The site on this DUF192 domain-containing protein from Roseobacteraceae posed a problem of mixed chemistry. Built mostly from strands and loops, it combined acidic and basic side chains with nonpolar ones. A binder at such a surface has to cover hydrophobic groups while compensating polar groups for the water it displaces.

Target sequence: MTVTGEWGQARFHVQVADDNAERGRGLMFVEEMPTMAGMLFVYEAPQRASFWMANTLIPLDMIFAAPDGTVTRVHHEAIPHDRTPIDGGDNVRYVLEINGGLAAQLGISEGDVLQHPAIGPDPALPCR

Starting 68-residue minibinder: DDKYLDFDFYNGKGEIRLSLHDKREQKISPLFKAKSEEDVIKFLEENGYSEYIDEFKEEVELYKKYFQ

Computed backbone of the complex, before any changes:
Amino acid sequence: MTVTGEWGQARFHVQVADDNAERGRGLMFVEEMPTMAGMLFVYEAPQRASFWMANTLIPLDMIFAAPDGTVTRVHHEAIPHDRTPIDGGDNVRYVLEINGGLAAQLGISEGDVLQHPAIGPDPALPCR
Amino acid sequence: DDKYLDFDFYNGKGEIRLSLHDKREQKISPLFKAKSEEDVIKFLEENGYSEYIDEFKEEVELYKKYFQ
Repeated sequence: MTVTGEWGQARFHVQVADDNAERGRGLMFVEEMPTMAGMLFVYEAPQRASFWMANTLIPLDMIFAAPDGTVTRVHHEAIPHDRTPIDGGDNVRYVLEINGGLAAQLGISEGDVLQHPAIGPDPALPCR
Repeated sequence: DDKYLDFDFYNGKGEIRLSLHDKREQKISPLFKAKSEEDVIKFLEENGYSEYIDEFKEEVELYKKYFQ
């Protein structure tokens, strides 16, 4: 999958979590992952997103996106084991989790666009 | 190159899905899905994507190592 912004594009290799069981597990118990690896969470409909770091051993960035793949919020460097809920906001249909700190390093921010076959039917264009 | 294949692992469905990404046209095309590594390799050989076989095998190994 690809994230596109004013800074350019980055390609991530993702696992897809598209049901309650896979989304609930997330990246729990993962001790490390390759730099450009991640997990794409896919919901059946837009909703308010709430995430936590229970049983999560590595820091993560959480990139929340609207139904068209437009990034609406970025939570940087979520703390391992922290059970405090992280509010992703409303109208979230996709969440990309990547290694903590990488979103800031690349410049991933609100208004950027996620591109993946699961995102649609009307994905955002880079220019609006 | 502006075109590349992406491989996605759908754990809940036990599926591997392939998509063709075209950066110039900003188009993502679903290409293939299978429940086995062998079927994906066969597709790559038969459809002119043999150059992706080593990359695909490497991604399967990384998936098994980090995300089982």

All structures and binding outcomes were computed, and none was measured experimentally. Each variant carried one edit and was compared with the current lead, initially the starting design, which could not be placed on the target with confidence.

## Variant 1: G12P

For the G12P variant, binding was expected to be weaker than the current lead's. Proline restricts a backbone that glycine leaves flexible, which may have strained this binder loop. Neither design had a reliable placement, however, so contacts could not explain the result.

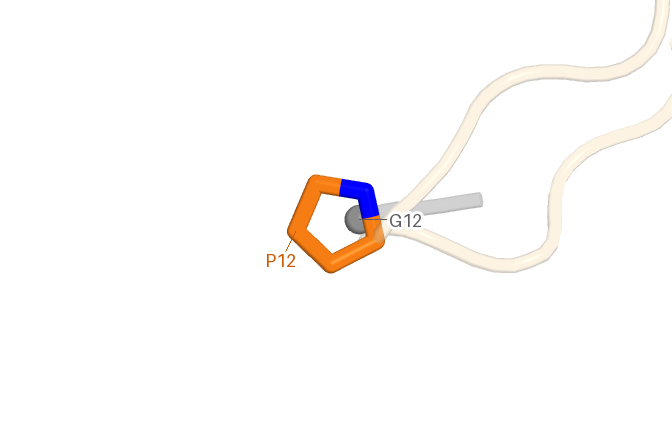
G12P, with the old binder laid onto the new pose, the old residue in gray and the new in orange; target residues, blue in close-ups, are too distant to be drawn. Each close-up shows one of several predicted models, with close polar atoms joined by dashes; the text goes by what most predictions agree on, which may be fewer bonds.

## Variant 2: S19F

The S19F variant was predicted to bind more weakly than the current lead. A bulky aromatic ring replaced a small hydroxyl side chain in the binder's second strand. The binding mode remained uncertain, leaving the cause unresolved.

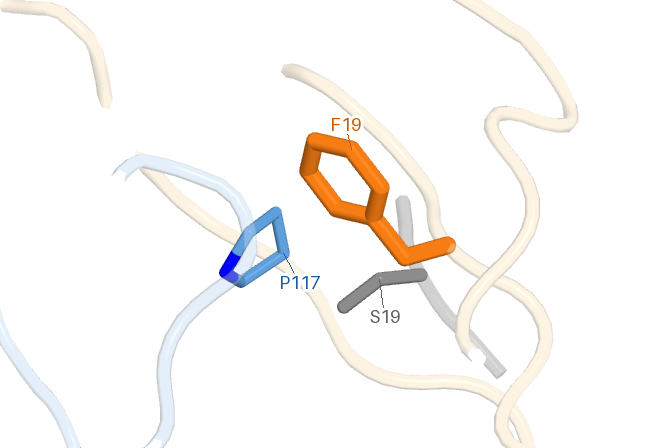
S19F, shown with target P117.

## Variant 3: K13H

Introduced into this binder, K13H was a predicted improvement for binding. The complex now had a defined arrangement, in which binder H13 hydrogen bonded from its loop to target D18. Lysine can also pair with aspartate, so histidine's shorter, less flexible side chain may have offered better geometry. The variant became the current lead.

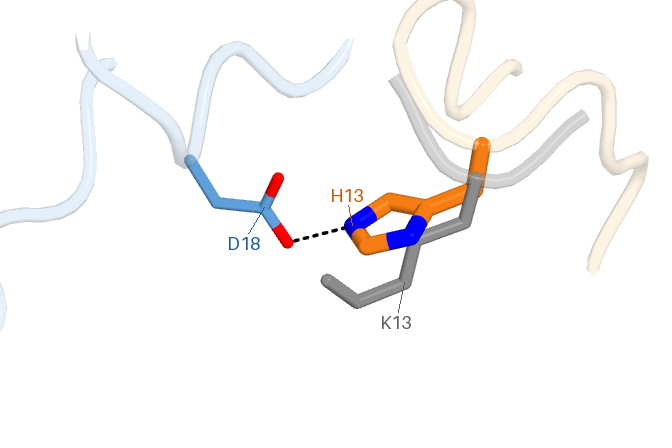
K13H, shown with target D18.

## Variant 4: D6A

For D6A, binding was expected to be far weaker than the current lead's. In the binder's first strand, D6 had formed a salt bridge with target R11 and a hydrogen bond to the backbone of target M1. Alanine's methyl group can supply neither, which probably explained why the binder no longer had a dependable placement.

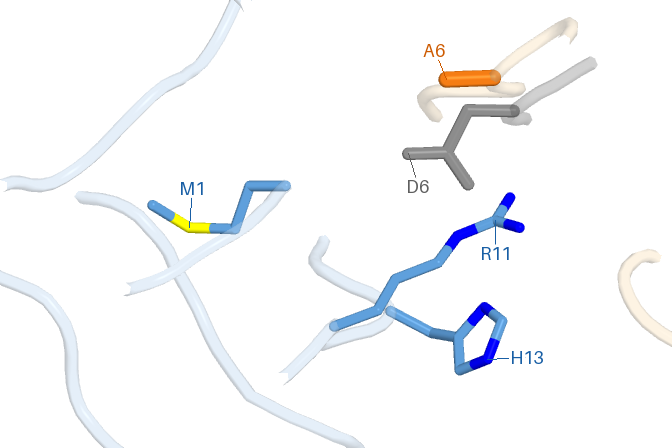
D6A, shown with target M1, R11 and H13.

## Variant 5: Y4W

The Y4W variant was predicted to bind far more strongly than the current lead. Binder Y4, in the first strand, had rested against target R11; tryptophan kept that contact and also reached target T2. The larger indole ring plausibly covered more of the target's strands while still offering arginine an aromatic surface. Y4W was carried forward, making K13H+Y4W the current lead.

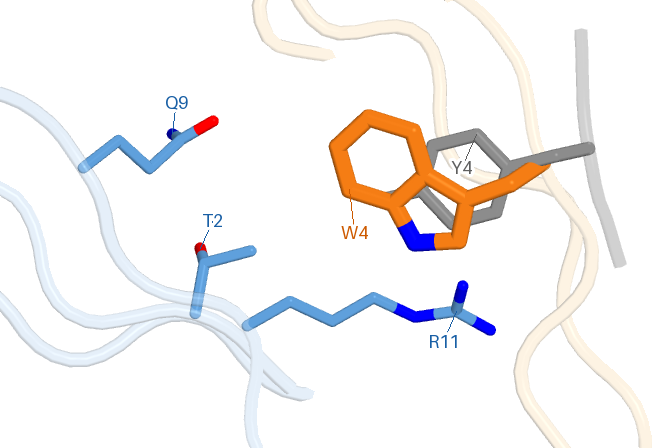
Y4W, shown with target T2, Q9 and R11.

## Variant 6: F67N

In this binder, F67N was a large setback for predicted binding. F67, at the end of the binder's second helix, had nestled against target Q15, L27, V30 and M33. Small, polar asparagine was probably a poor match for this mostly hydrophobic patch, and the variant had no well-defined binding mode.

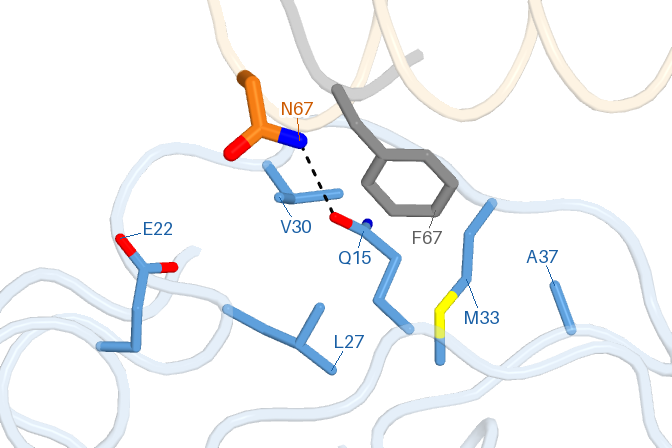
F67N, shown with target residues including Q15, L27, V30 and M33.

## Variant 7: D6Y

With D6Y, binding was expected to fall far below the current lead's. The edit removed the carboxylate that had engaged target R11 and the M1 backbone, and the binder's position became uncertain. Tyrosine can hydrogen bond and stack against arginine, but apparently neither ability replaced a compact negative charge.

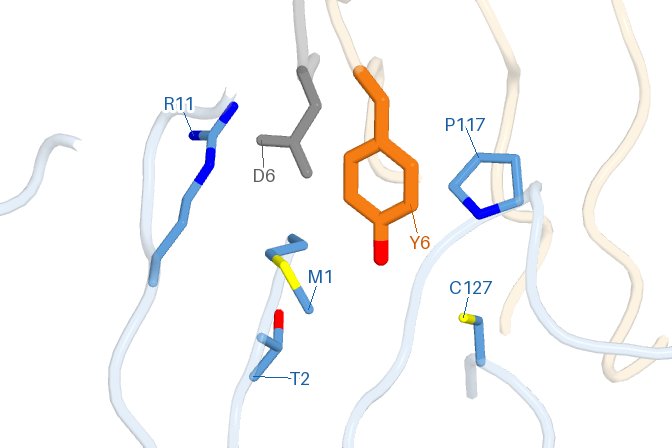
D6Y, shown with target M1, T2, R11, P117 and C127.

## Variant 8: D6L

The D6L variant was predicted to show much weaker binding than the current lead. Leucine is closer to aspartate in size, but its side chain cannot form the polar links to target M1 and R11, and no reliable complex emerged. This suggested that the position depended on chemistry more than on filling space.

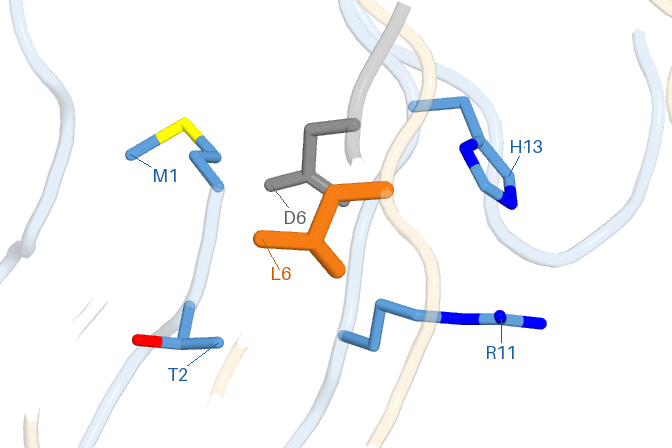
D6L, shown with target M1, T2, R11 and H13.

## Variant 9: I28R

Introducing I28R was a major setback for computed binding. In the binder's third strand, I28 had lain against target Q115, H116 and P117, whereas the arginine variant could not be positioned with confidence. A long, charged side chain was probably costly to accommodate where a compact nonpolar one had fitted.

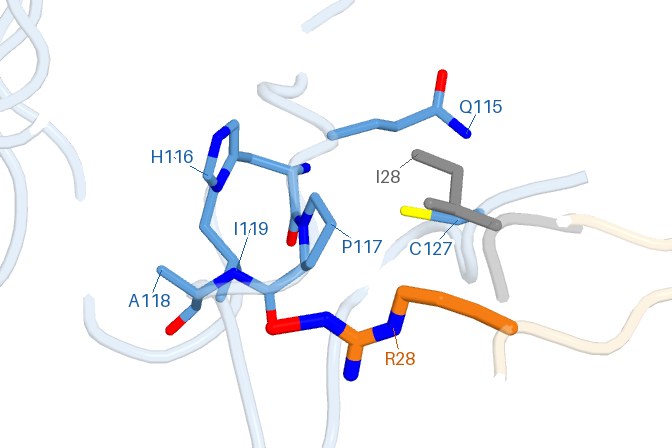
I28R, shown with target residues including Q115, H116, P117 and C127.

## Variant 10: F67R

For F67R, binding was expected to be far weaker than the current lead's. Arginine exchanged the ring's contacts with target Q15, L27, V30 and M33 for a salt bridge to target E22, while approaching the like charge of target R25. Binder K65 gained a salt bridge with target E32, binder Y66 shifted from target E32 to V30, and binder W4 lost target T2. The new ion pairs apparently could not repay the loss of hydrophobic packing, consistent with F67N.

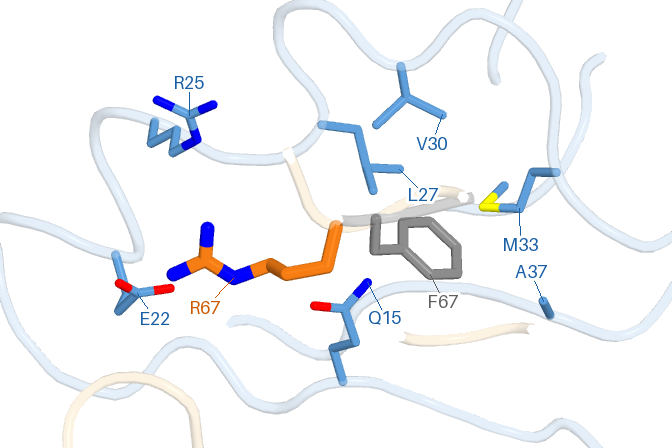
F67R, shown with target residues including E22, R25, L27, V30 and M33.

## Variant 11: D6A

The D6A edit, now made alongside W4, was again predicted to give far weaker binding than the current lead. Without the aspartate's links to target M1 and R11, the binding mode became unclear. The broader packing of nearby binder W4 did not appear to make those links dispensable.

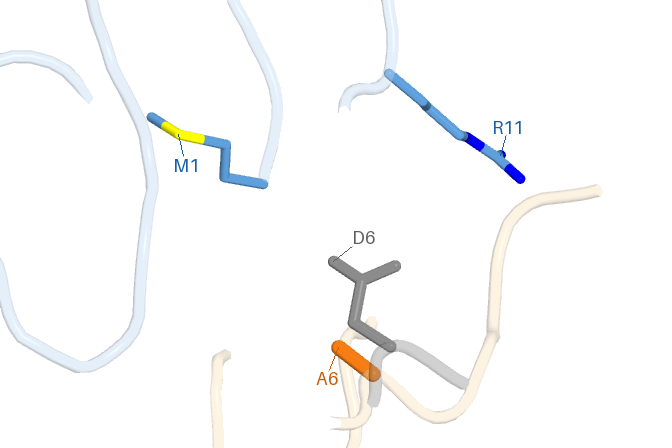
D6A, shown with target M1 and R11.

## Variant 12: L20V

Introduced into the binder's second strand, L20V was a large predicted setback for binding. Neither residue touched the target consistently, but binder W4 lost its contact with target T2. The shorter, beta-branched valine may have altered internal packing that supported the first strand, although the contacts alone did not explain so large an effect.

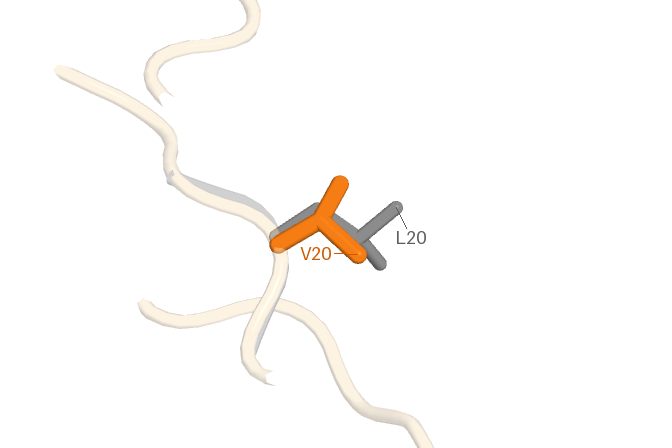
L20V, with no target residue close enough to be drawn.

## Variant 13: H21L

For H21L, binding was expected to be much weaker than the current lead's. Binder H21, in the second strand, had only grazed target T2, yet the leucine variant lacked a trustworthy placement. That marginal contact offered little explanation, and a structural role for the histidine remained possible.

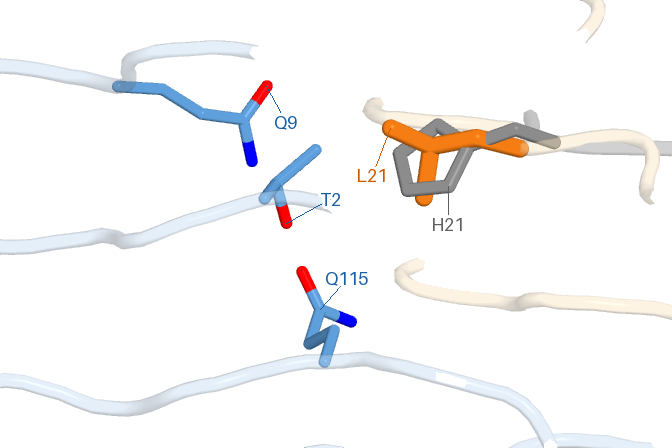
H21L, shown with target T2, Q9 and Q115.

## Variant 14: Y66R

The Y66R variant was predicted to bind far more weakly than the current lead. Y66, in the binder's second helix, had covered target E32, M33 and P34. Although arginine could in principle pair with E32, no convincing complex formed in the model, suggesting that this target loop was better served by an aromatic ring.

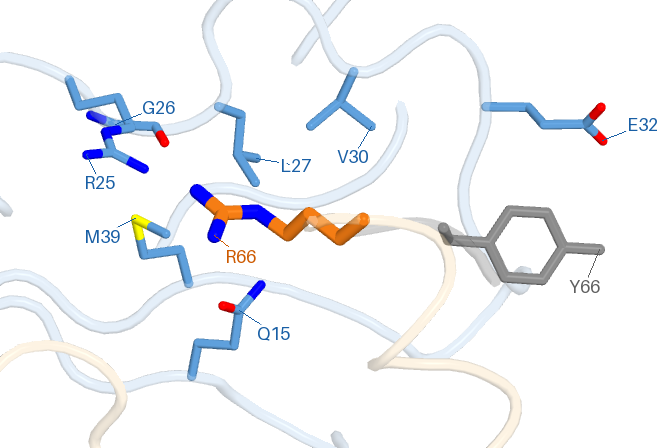
Y66R, laid onto the earlier design's pose, with target residues including R25, L27, V30 and E32.

## Variant 15: L5I

In this binder, L5I was an improvement for predicted binding. Both residues made the same backbone hydrogen bond to target R11, while binder Y10, further along the first strand, gained packing against target D18. Isoleucine favors strand conformations and may have helped align this segment with the target. The edit joined K13H+Y4W in the current lead.

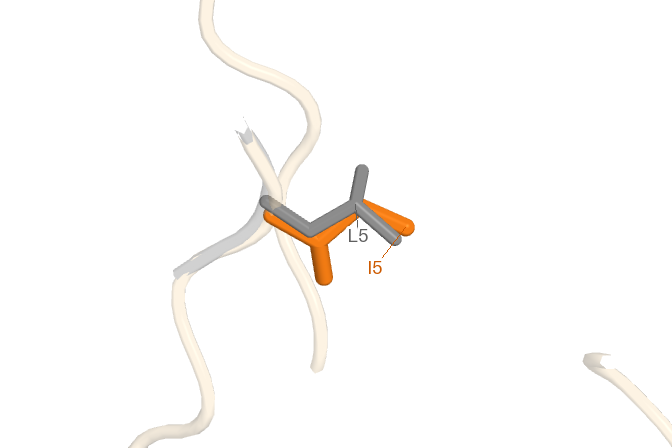
L5I, with no target residue near enough to be shown.

## Variant 16: N11I

With N11I, binding was expected to be far weaker than the current lead's. Binder N11, in a loop, had only brushed target Q15, V16 and E22. Isoleucine packed against Q15 and E22 and made a backbone hydrogen bond with V16, but binder Y10 lost target D18 and binder K27 lost target R128. The closer local fit may have displaced other parts of the interface.

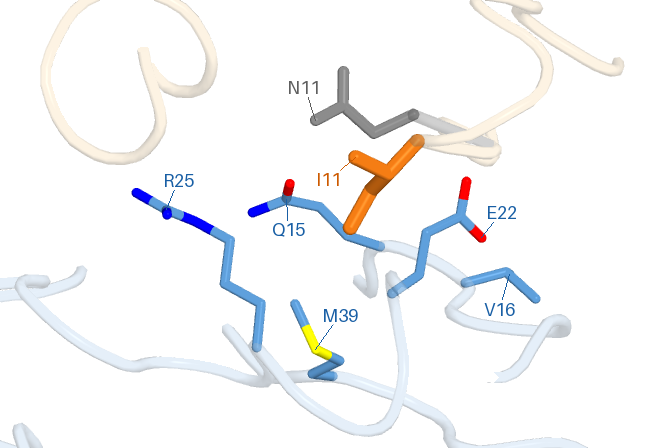
N11I, shown with target Q15, V16, E22, R25 and M39.

## Variant 17: E51K

The E51K variant was predicted to bind about as well as the current lead. This position in the binder's second helix made no persistent target contact with either side chain, which probably explained why charge reversal mattered little. The edit was not carried forward.

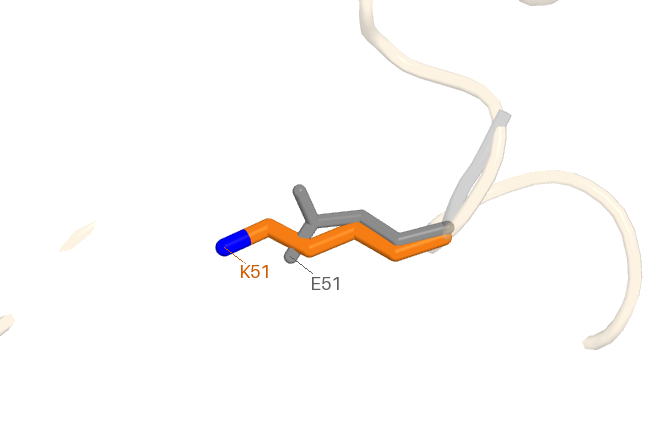
E51K, with no target residue close enough to be drawn.

## Variant 18: N11H

Introduced into this binder, N11H was a setback for modelled binding. In place of asparagine's light contacts, histidine leaned against target E22 and hydrogen bonded to it. However, binder F9 lost its packing with target Q15, and binder K27 again lost target R128. As with N11I, a bulkier residue here seemed to gain local contacts at the expense of others.

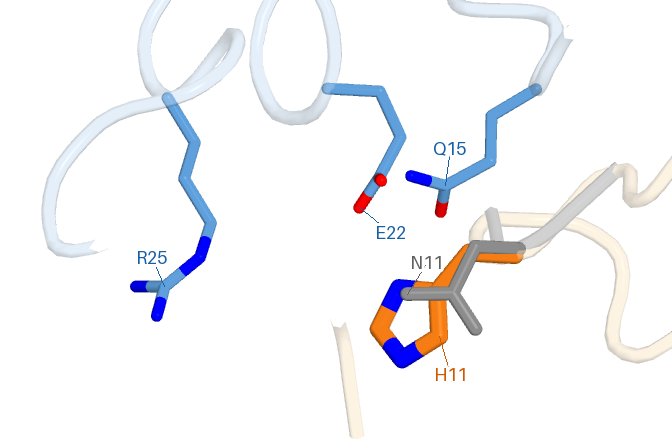
N11H, shown with target Q15, E22 and R25.

## Final design and target preferences

The best design overall was variant 15, Y4W+L5I+K13H. It was predicted to bind far more strongly than the starting design, and its interface was modelled with confidence.

Final sequence: DDKWIDFDFYNGHGEIRLSLHDKREQKISPLFKAKSEEDVIKFLEENGYSEYIDEFKEEVELYKKYFQ

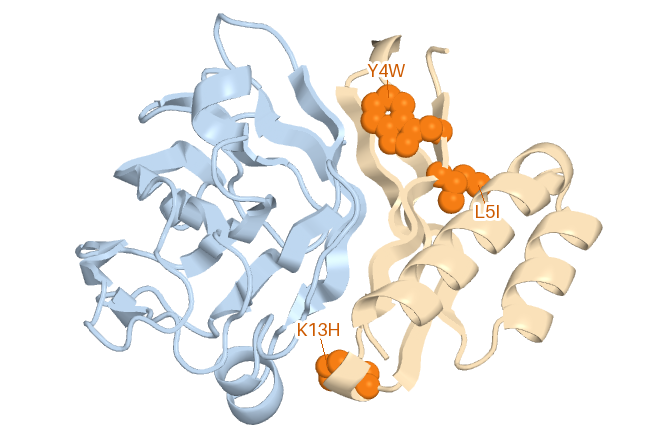
The whole final complex, with the target in pale blue, the binder in pale orange and the side chains of Y4W+L5I+K13H as orange spheres.

The predictions favored a binder whose first strand lay along the target, with backbone hydrogen bonds from binder I5 to target R11 and from binder F9 to target V14 and V16. Along that strand they favored a large aromatic at position 4 against target T2 and R11, isoleucine over leucine at 5, and aspartate at 6 for target R11 and the M1 backbone. In the following loop, histidine was preferred to lysine at binder position 13, facing target D18.

Elsewhere, they favored a compact hydrophobic residue at binder position 28, against target Q115, P117 and C127, and aromatic rings at 66 and 67 over the patch around target V30, M33 and P34. Polar links from binder D8, E55 and E59 to target H116, R11 and H13, respectively, also appeared in the final model but were not tested by edits.

The predictions argued against removing the charge at binder position 6, placing charged residues at 28, 66 or 67, or making 67 small and polar. They also favored retaining binder N11, L20 and H21 despite their sparse target contacts, and avoiding edits that added a local salt bridge or hydrogen bond at the cost of established packing.